The target is a NADAR domain-containing protein, possibly just one domain of it.

Target sequence: MTEVKIRKASHPNEAKTLGRQITGFDEQAWTKHRHDIVVAGNLAKFGQNAELKTFLLNTGDRVLVEASPLDRIWGIGLAEDDERAADPNRWLGLNMLGFALMEVRERLR

Starting nanobody, numbered sequentially: QVQLVESGGGLVQPGRSLRLSCAASGYISIYPLMAWYRQAPGKQRELVASIYSDGYAYYADSVKGRFTISRDNGKNTVYLQMNSLKPEDTAVYYCNVFLSDYWGQGTQVTVSS

Modelled complex:
Amino acid sequence: MTEVKIRKASHPNEAKTLGRQITGFDEQAWTKHRHDIVVAGNLAKFGQNAELKTFLLNTGDRVLVEASPLDRIWGIGLAEDDERAADPNRWLGLNMLGFALMEVRERLR
Amino acid sequence: QVQLVESGGGLVQPGRSLRLSCAASGYISIYPLMAWYRQAPGKQRELVASIYSDGYAYYADSVKGRFTISRDNGKNTVYLQMNSLKPEDTAVYYCNVFLSDYWGQGTQVTVSS
């Protein structure tokens, strides 16, 4: 399985951090919607920048991976130089950012 | 492309009301989270209210009870009903779709006696 680093993506922690600064932030509402929020934000980012769009589309159908050793929700829970990063069955995290960007890639085709 | 068009601002006296609208277009038929921000001269832009696609909303403390955010998913439009306006509400109001650095021109709200 081929992996591609996704450093160019907008990370969902920025939206969640802003939301937590506001009285009434609801963690359940965020969890319910977070995938769609990250997809929408990155659709706008990659769709409005021709160089970013070309970069993303040139990844073809490769599995996009967020190599973050401390983030087991949005990343794979492993550093990029960890040998386990190339094998999804050995990931320690969900790679939700990688999967969100693969959805963005498909919608921009 | 994503386009955000704010409208409904104006000059009003304290205690009066205004209703803002923002039409969003682009890659998403229903944006999962839409928000209103405002920026007064010399101040940082601040979040006023936000609303998820299922209608769940929350508000900054300074506007809670006075402002109501709502949305029409069929038109991809978000609204801000602003009641009991105060001079402190004077600002340019912007709508935004979260995780987007794209901003429209905004709509000026001026509350002055």
């Amino acid at each position: 399985m081929t992996e591609v680093k996704i450093r160019k993506a907008s990370h969902p922690n920025e939206a969640k951090t802003l939301g937590r600064q506001i009285t009434g932030f609801d963690e359940q509402a965020w969890t319910k919607h977070r995938h769609d929020i990250v997809v929408a934000g990155n659709l706008a980012k990659f769709g409005q920048n021709a160089e970013l769009k070309t970069f993303l589309l040139n990844t073809g159908d490769r599995v996009l991976v967020e190599a973050s050793p401390l983030d087991r929700i949005w990343g794979i829970g492993l550093a990029e130089d960890d040998e386990r990063a190339a094998d999804p069955n050995r990931w320690l995290g969900l790679n939700m950012l990688g999967f969100a960007l693969m959805e963005v890639r498909e919608r921009l085709r | 492309q994503v386009q955000l068009v704010e409208s409904g601002g104006g000059l009003v006296q304290p205690g009066r009301s205004l209703r803002l609208s923002c039409a969003a277009s682009g890659y998403i038929s229903i944006y999962p989270l839409m928000a209103w921000y405002r920026q007064a001269p010399g101040k940082q832009r601040e979040l006023v209210a936000s609303i998820y696609s299922d209608g769940y909303a929350y508000y900054a403390d300074s506007v809670k009870g006075r402002f109501t955010i709502s949305r029409d998913n069929g038109k991809n439009t978000v609204y801000l009903q602003m009641n009991s306006l105060k001079p402190e509400d004077t600002a340019v109001y912007y709508c935004n779709v979260f995780l987007s650095d794209y901003w429209g021109q905004g709509t000026q709200v001026t509350v002055s006696s």

All structures and outcomes here are computed predictions, untested by experiment.

## Trial 1

Binder Y52 packs against target A29, H33 and I37, D54 bonds to K32 and H33, and Y58 rests on I22, G24 and F25. What happens with Y to I at position 52, D to E at 54 and Y to F at 58?

Prediction: The calculation disfavors them. No reliable pose emerges, so the cause is unclear.

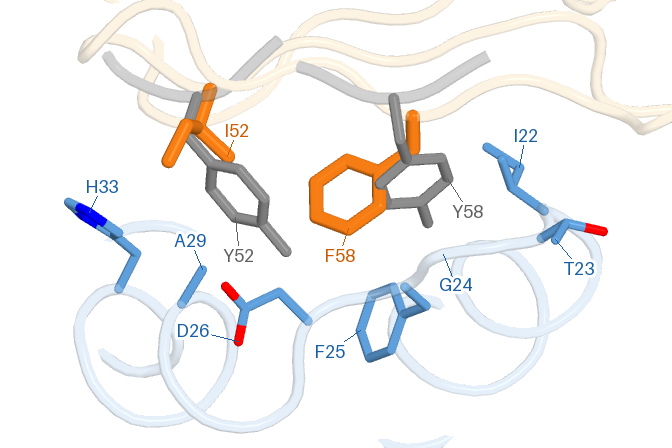
Y58F and Y52I near target I22, F25, A29 and H33, with old side chains gray, new ones orange and target residues blue. The close-ups each come from a single predicted structure, whose polar contacts are dashed; the text follows the consensus of the predictions, so the two can differ.

## Trial 2

Binder Y27 contacts target L43, G47 and L108, while Y59 grazes T23. How do Y to R at position 27 and Y to S at 59 fare?

Prediction: They are inferior by the score, with no dependable pose. Charged arginine may suit those leucines poorly.

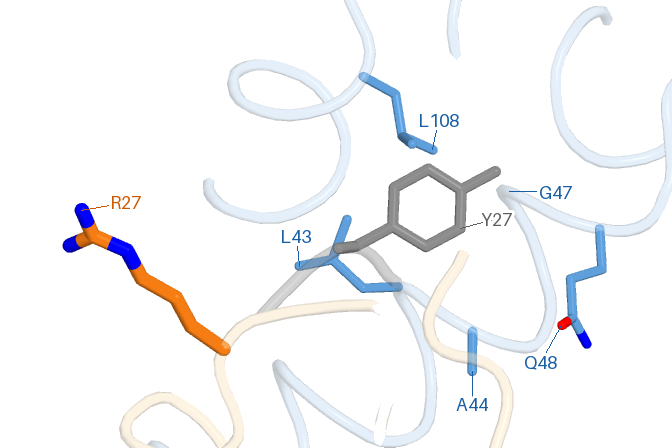
Y27R, laid onto the earlier pose, near target L43, G47 and L108.

## Trial 3

Binder I28 touches target A40 and L43, and D54 forms a salt bridge with K32. What about I to L at position 28 and D to Y at 54?

Prediction: The pair is predicted to destabilize the complex, leaving its arrangement uncertain. Losing the charge that pairs with K32 may contribute.

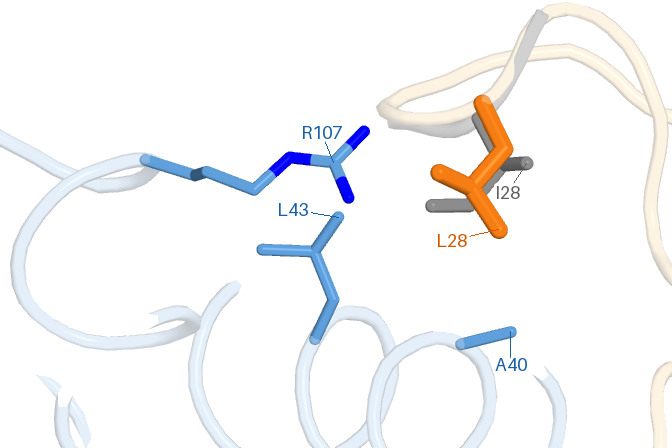
I28L near target A40, L43 and R107.

## Trial 4

Binder Y27 lies against target L43, Y58 covers I22, G24 and F25, and Y102 brushes Q48. What follows from Y to K at position 27, Y to M at 58 and Y to F at 102?

Prediction: This set is disfavored, and the binder cannot be placed reliably. Two packing rings disappear, which could explain it.

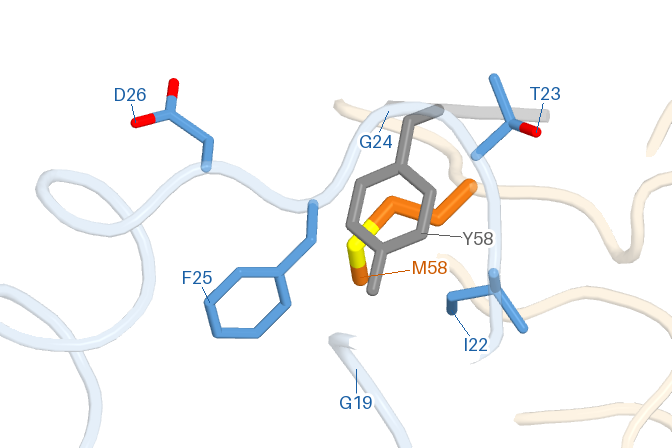
Y58M near target I22, G24 and F25.

## Trial 5

Binder P32 sits on target D36, I37 and A40, and Y52 also reaches I37. What do P to M at position 32 and Y to W at 52 do?

Prediction: By the score, the variant is inferior. With no trustworthy pose, crowding by two larger side chains is only a guess.

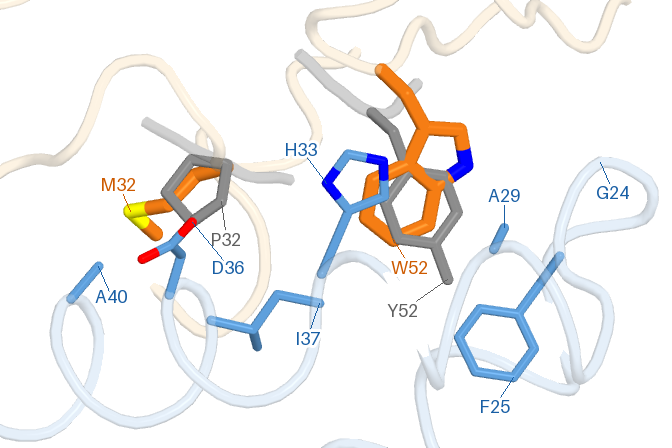
Y52W and P32M near target H33, D36, I37 and A40.

## Trial 6

Binder Y52 meets target A29, H33 and I37, and L99 meets A15, I37 and V38. How about Y to F at position 52 and L to P at 99?

Prediction: The calculation favors the pair, making this the best design so far. The binder shifts: F52 packs against T23, A29 and H33, and P99 against A40, G41 and A44. Binder F98 gains target I37, while Q1 and V2 leave Q48. Compact proline may fit those small helix residues well, though neither mutation is tested alone.

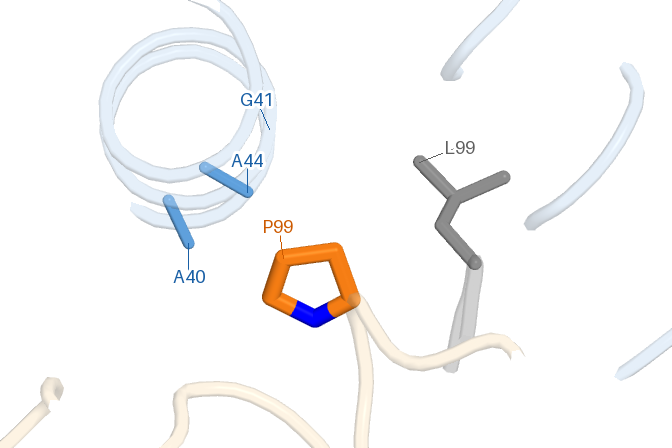
L99P near target A40, G41 and A44, with the old binder laid onto the new pose.

## Trial 7

Binder Y58 now touches target T23, and F98 touches L18 and I37. What comes of Y to L at position 58 and F to I at 98?

Prediction: These mutations are predicted to destabilize the complex. L58 keeps T23, while I98 keeps L18 but trades I37 for I22. Isoleucine may be too short to span this hydrophobic patch.

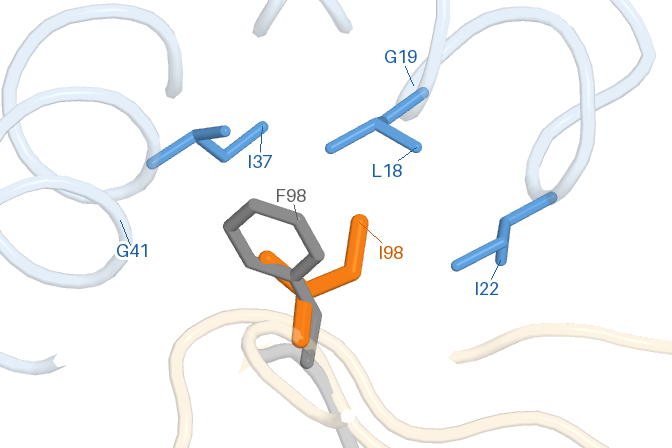
F98I near target L18, I22 and I37.

## Trial 8

Binder Y27 contacts target A44 and Q48, P32 contacts D36, I37 and A40, and Y56 hydrogen-bonds to D26. What about Y to N at position 27, P to Y at 32 and Y to H at 56?

Prediction: The calculation strongly disfavors them and settles on no clear pose. Tyrosine may be too bulky for proline's place against the helix.

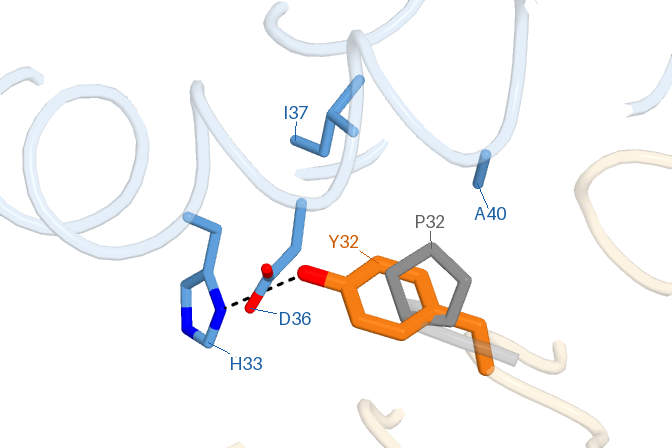
P32Y near target D36, I37 and A40.

## Trial 9

Binder F52 packs against target T23, A29 and H33, S53 skims D36, and Y58 meets T23. How do F to L at position 52, S to D at 53 and Y to P at 58 compare?

Prediction: They are far inferior by the score, without a reliable pose. Repulsion between binder D53 and target D36 is one plausible cause.

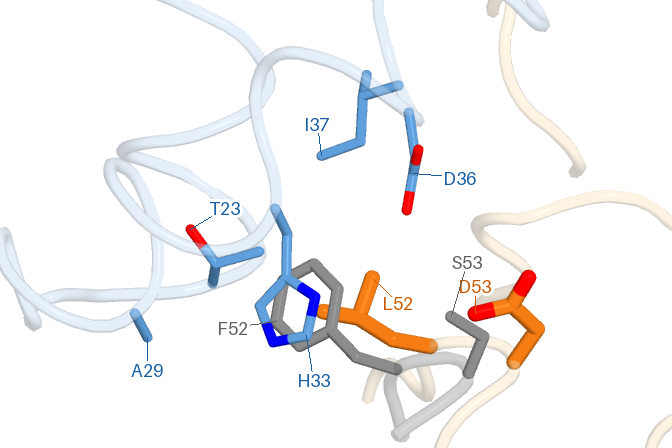
F52L and S53D near target A29, H33 and D36.

## Trial 10

Binder S53 only grazes target D36, and P99 lies over A40, G41 and A44. What happens with S to K at position 53 and P to V at 99?

Prediction: The score is essentially unchanged, and neither mutation is kept. K53 forms a salt bridge with D36, and V99 retains proline's partners. Lost packing elsewhere, including binder F52 against target A29, may offset the bridge.

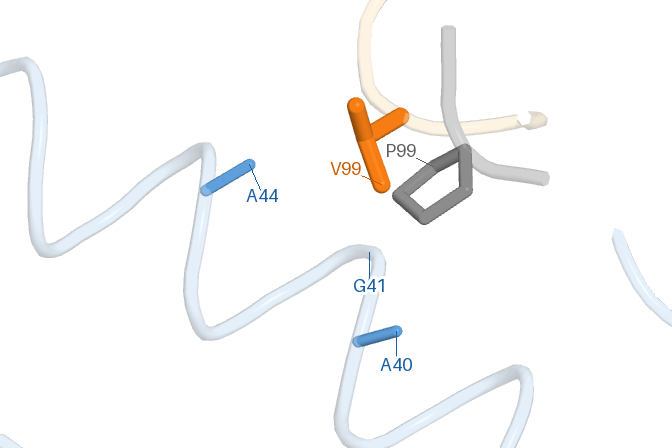
P99V near target A40, G41 and A44.

## Trial 11

Binder Y31 and S100 make no lasting target contact, and S53 brushes D36. What do Y to F at position 31, S to K at 53 and S to G at 100 bring?

Prediction: They are predicted to stabilize the complex greatly, giving the best design so far. K53 pairs with D36, while F31 and G100 still lack steady contacts. Binder L33 and F98 gain target F25, and Q1's backbone hydrogen-bonds to Q48. The salt bridge probably helps, but it brought no net gain in trial 10, so keeping P99 or indirect effects of F31 and G100 may matter too.

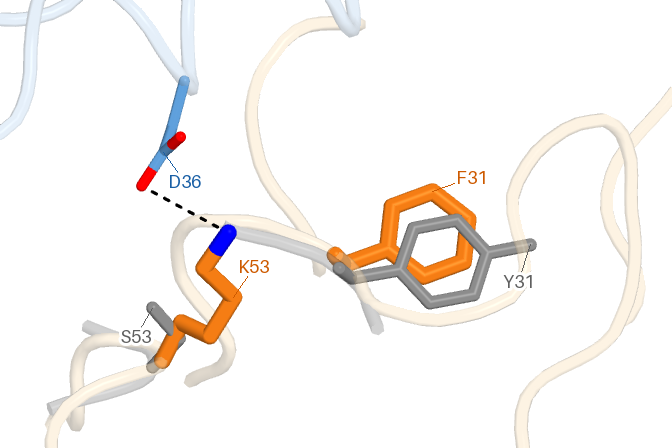
S53K and Y31F, with target D36.

## Trial 12

Binder Y27 now covers target A40, L43, A44 and Q48, and F98 covers L18, G19, I22, F25 and I37. What about Y to P at position 27 and F to V at 98?

Prediction: Together they are heavily disfavored, and no convincing pose remains. The smaller replacements probably cannot cover such broad surfaces.

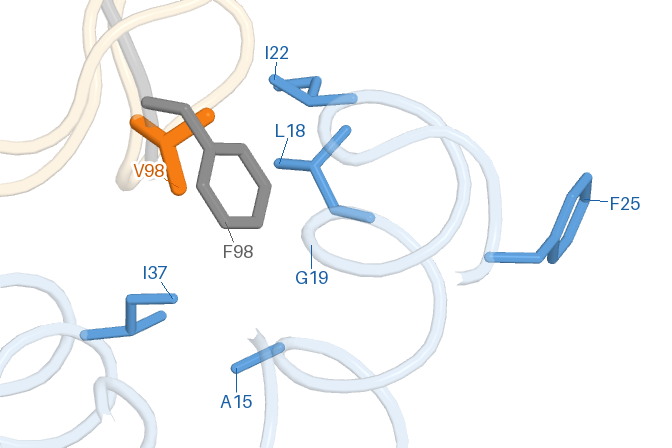
F98V near target L18, I22, F25 and I37.

## Trial 13

Binder Y58 rests on target T23 and G24, and F98 spans the patch around F25. How do Y to V at position 58 and F to M at 98 fare?

Prediction: The variant is far inferior by the score. V58 only skims its partners, and M98 holds L18 and I22 but loses G19, F25 and I37. Hydrophobicity alone seems insufficient without the rings' breadth.

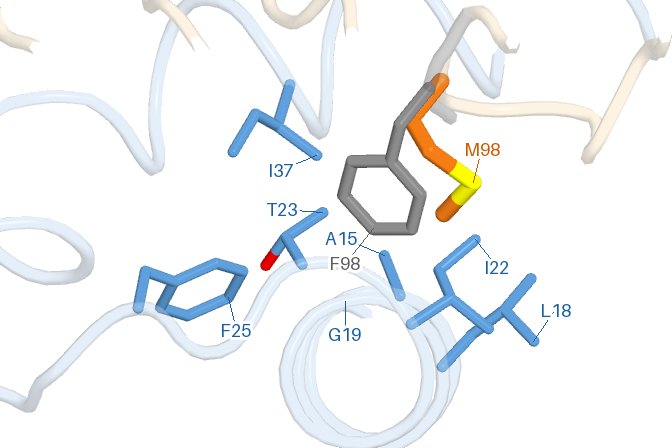
F98M near target L18, I22, F25 and I37.

## Trial 14

Binder K53 pairs with target D36, A57 has no steady partner, and P99 touches I37 and A40. What follows from K to N at position 53, A to T at 57 and P to L at 99?

Prediction: The calculation strongly disfavors this set. N53 and T57 make no stable contact, and L99 packs against A40 and A44. The lost salt bridge may combine with leucine's bulk to disturb the fit.

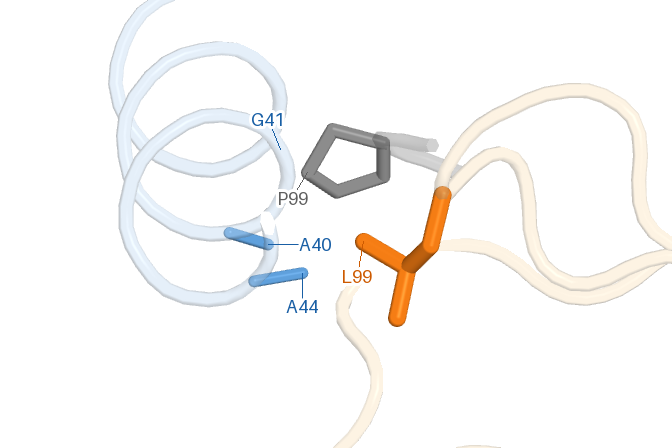
P99L near target A40, G41 and A44, with the old binder laid onto the new pose.

## Trial 15

Binder Y27 lies along target A40, L43, A44 and Q48, F52 meets F25, A29 and H33, and K53 pairs with D36. What about Y to I at position 27, F to N at 52 and K to N at 53?

Prediction: Severe destabilization is predicted, with no dependable pose. Removing two rings and a charge together obscures which matters most.

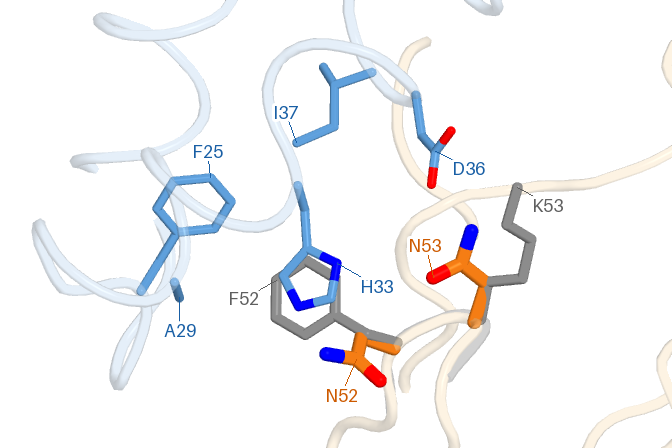
F52N and K53N, laid onto the earlier pose, near target F25, H33 and D36.

## Trial 16

Binder P32 touches target D36, I37 and A40, while Y56 now has no steady contact. What do P to V at position 32 and Y to L at 56 do?

Prediction: By the score, they are far inferior. V32 loses A40, L56 grazes A29, and binder Y27 loses target L43 and A44. Proline may help hold this loop in shape.

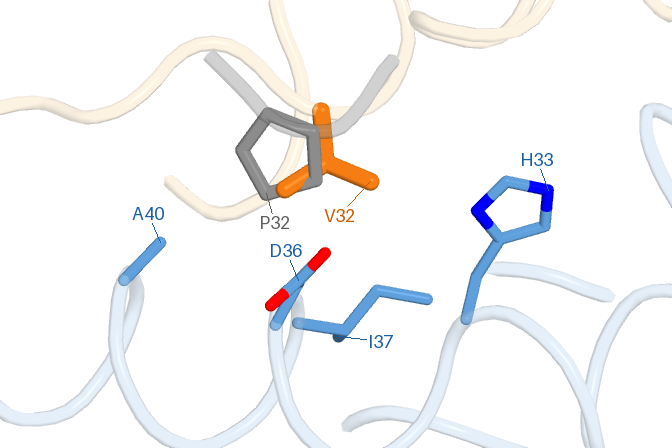
P32V near target D36, I37 and A40.

## What the predictions favor

The best design overall comes from trial 11 and carries Y31F, Y52F, S53K, L99P and S100G. It is far superior to the start by the score, though its modelled interface is only moderately certain.

Final sequence: QVQLVESGGGLVQPGRSLRLSCAASGYISIFPLMAWYRQAPGKQRELVASIFKDGYAYYADSVKGRFTISRDNGKNTVYLQMNSLKPEDTAVYYCNVFPGDYWGQGTQVTVSS

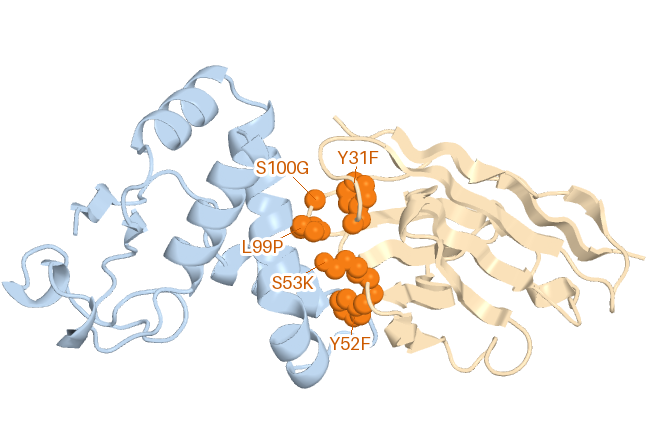
The final complex, with the target pale blue, the binder pale orange and side chains that differ from the start as orange spheres.

Since mutations always come in groups, preferences at single positions are inferences. The predictions favor aromatic rings on the binder: F98 across target L18, I22, F25 and I37, F52 against F25, A29 and H33, Y58 on T23 and G24, and Y27 along A40, L43, A44 and Q48, with hydrophobic I28 alongside. Compact prolines suit binder positions 32 and 99, near target I37 and A40, although valine may be tolerated at 99. Opposite charges complete the interface, pairing binder K53 with target D36 and binder D54 with target K32.

The calculations argue against replacing those rings with non-aromatic side chains, enlarging positions 32 or 99, placing an acid beside target D36, or giving up either salt bridge.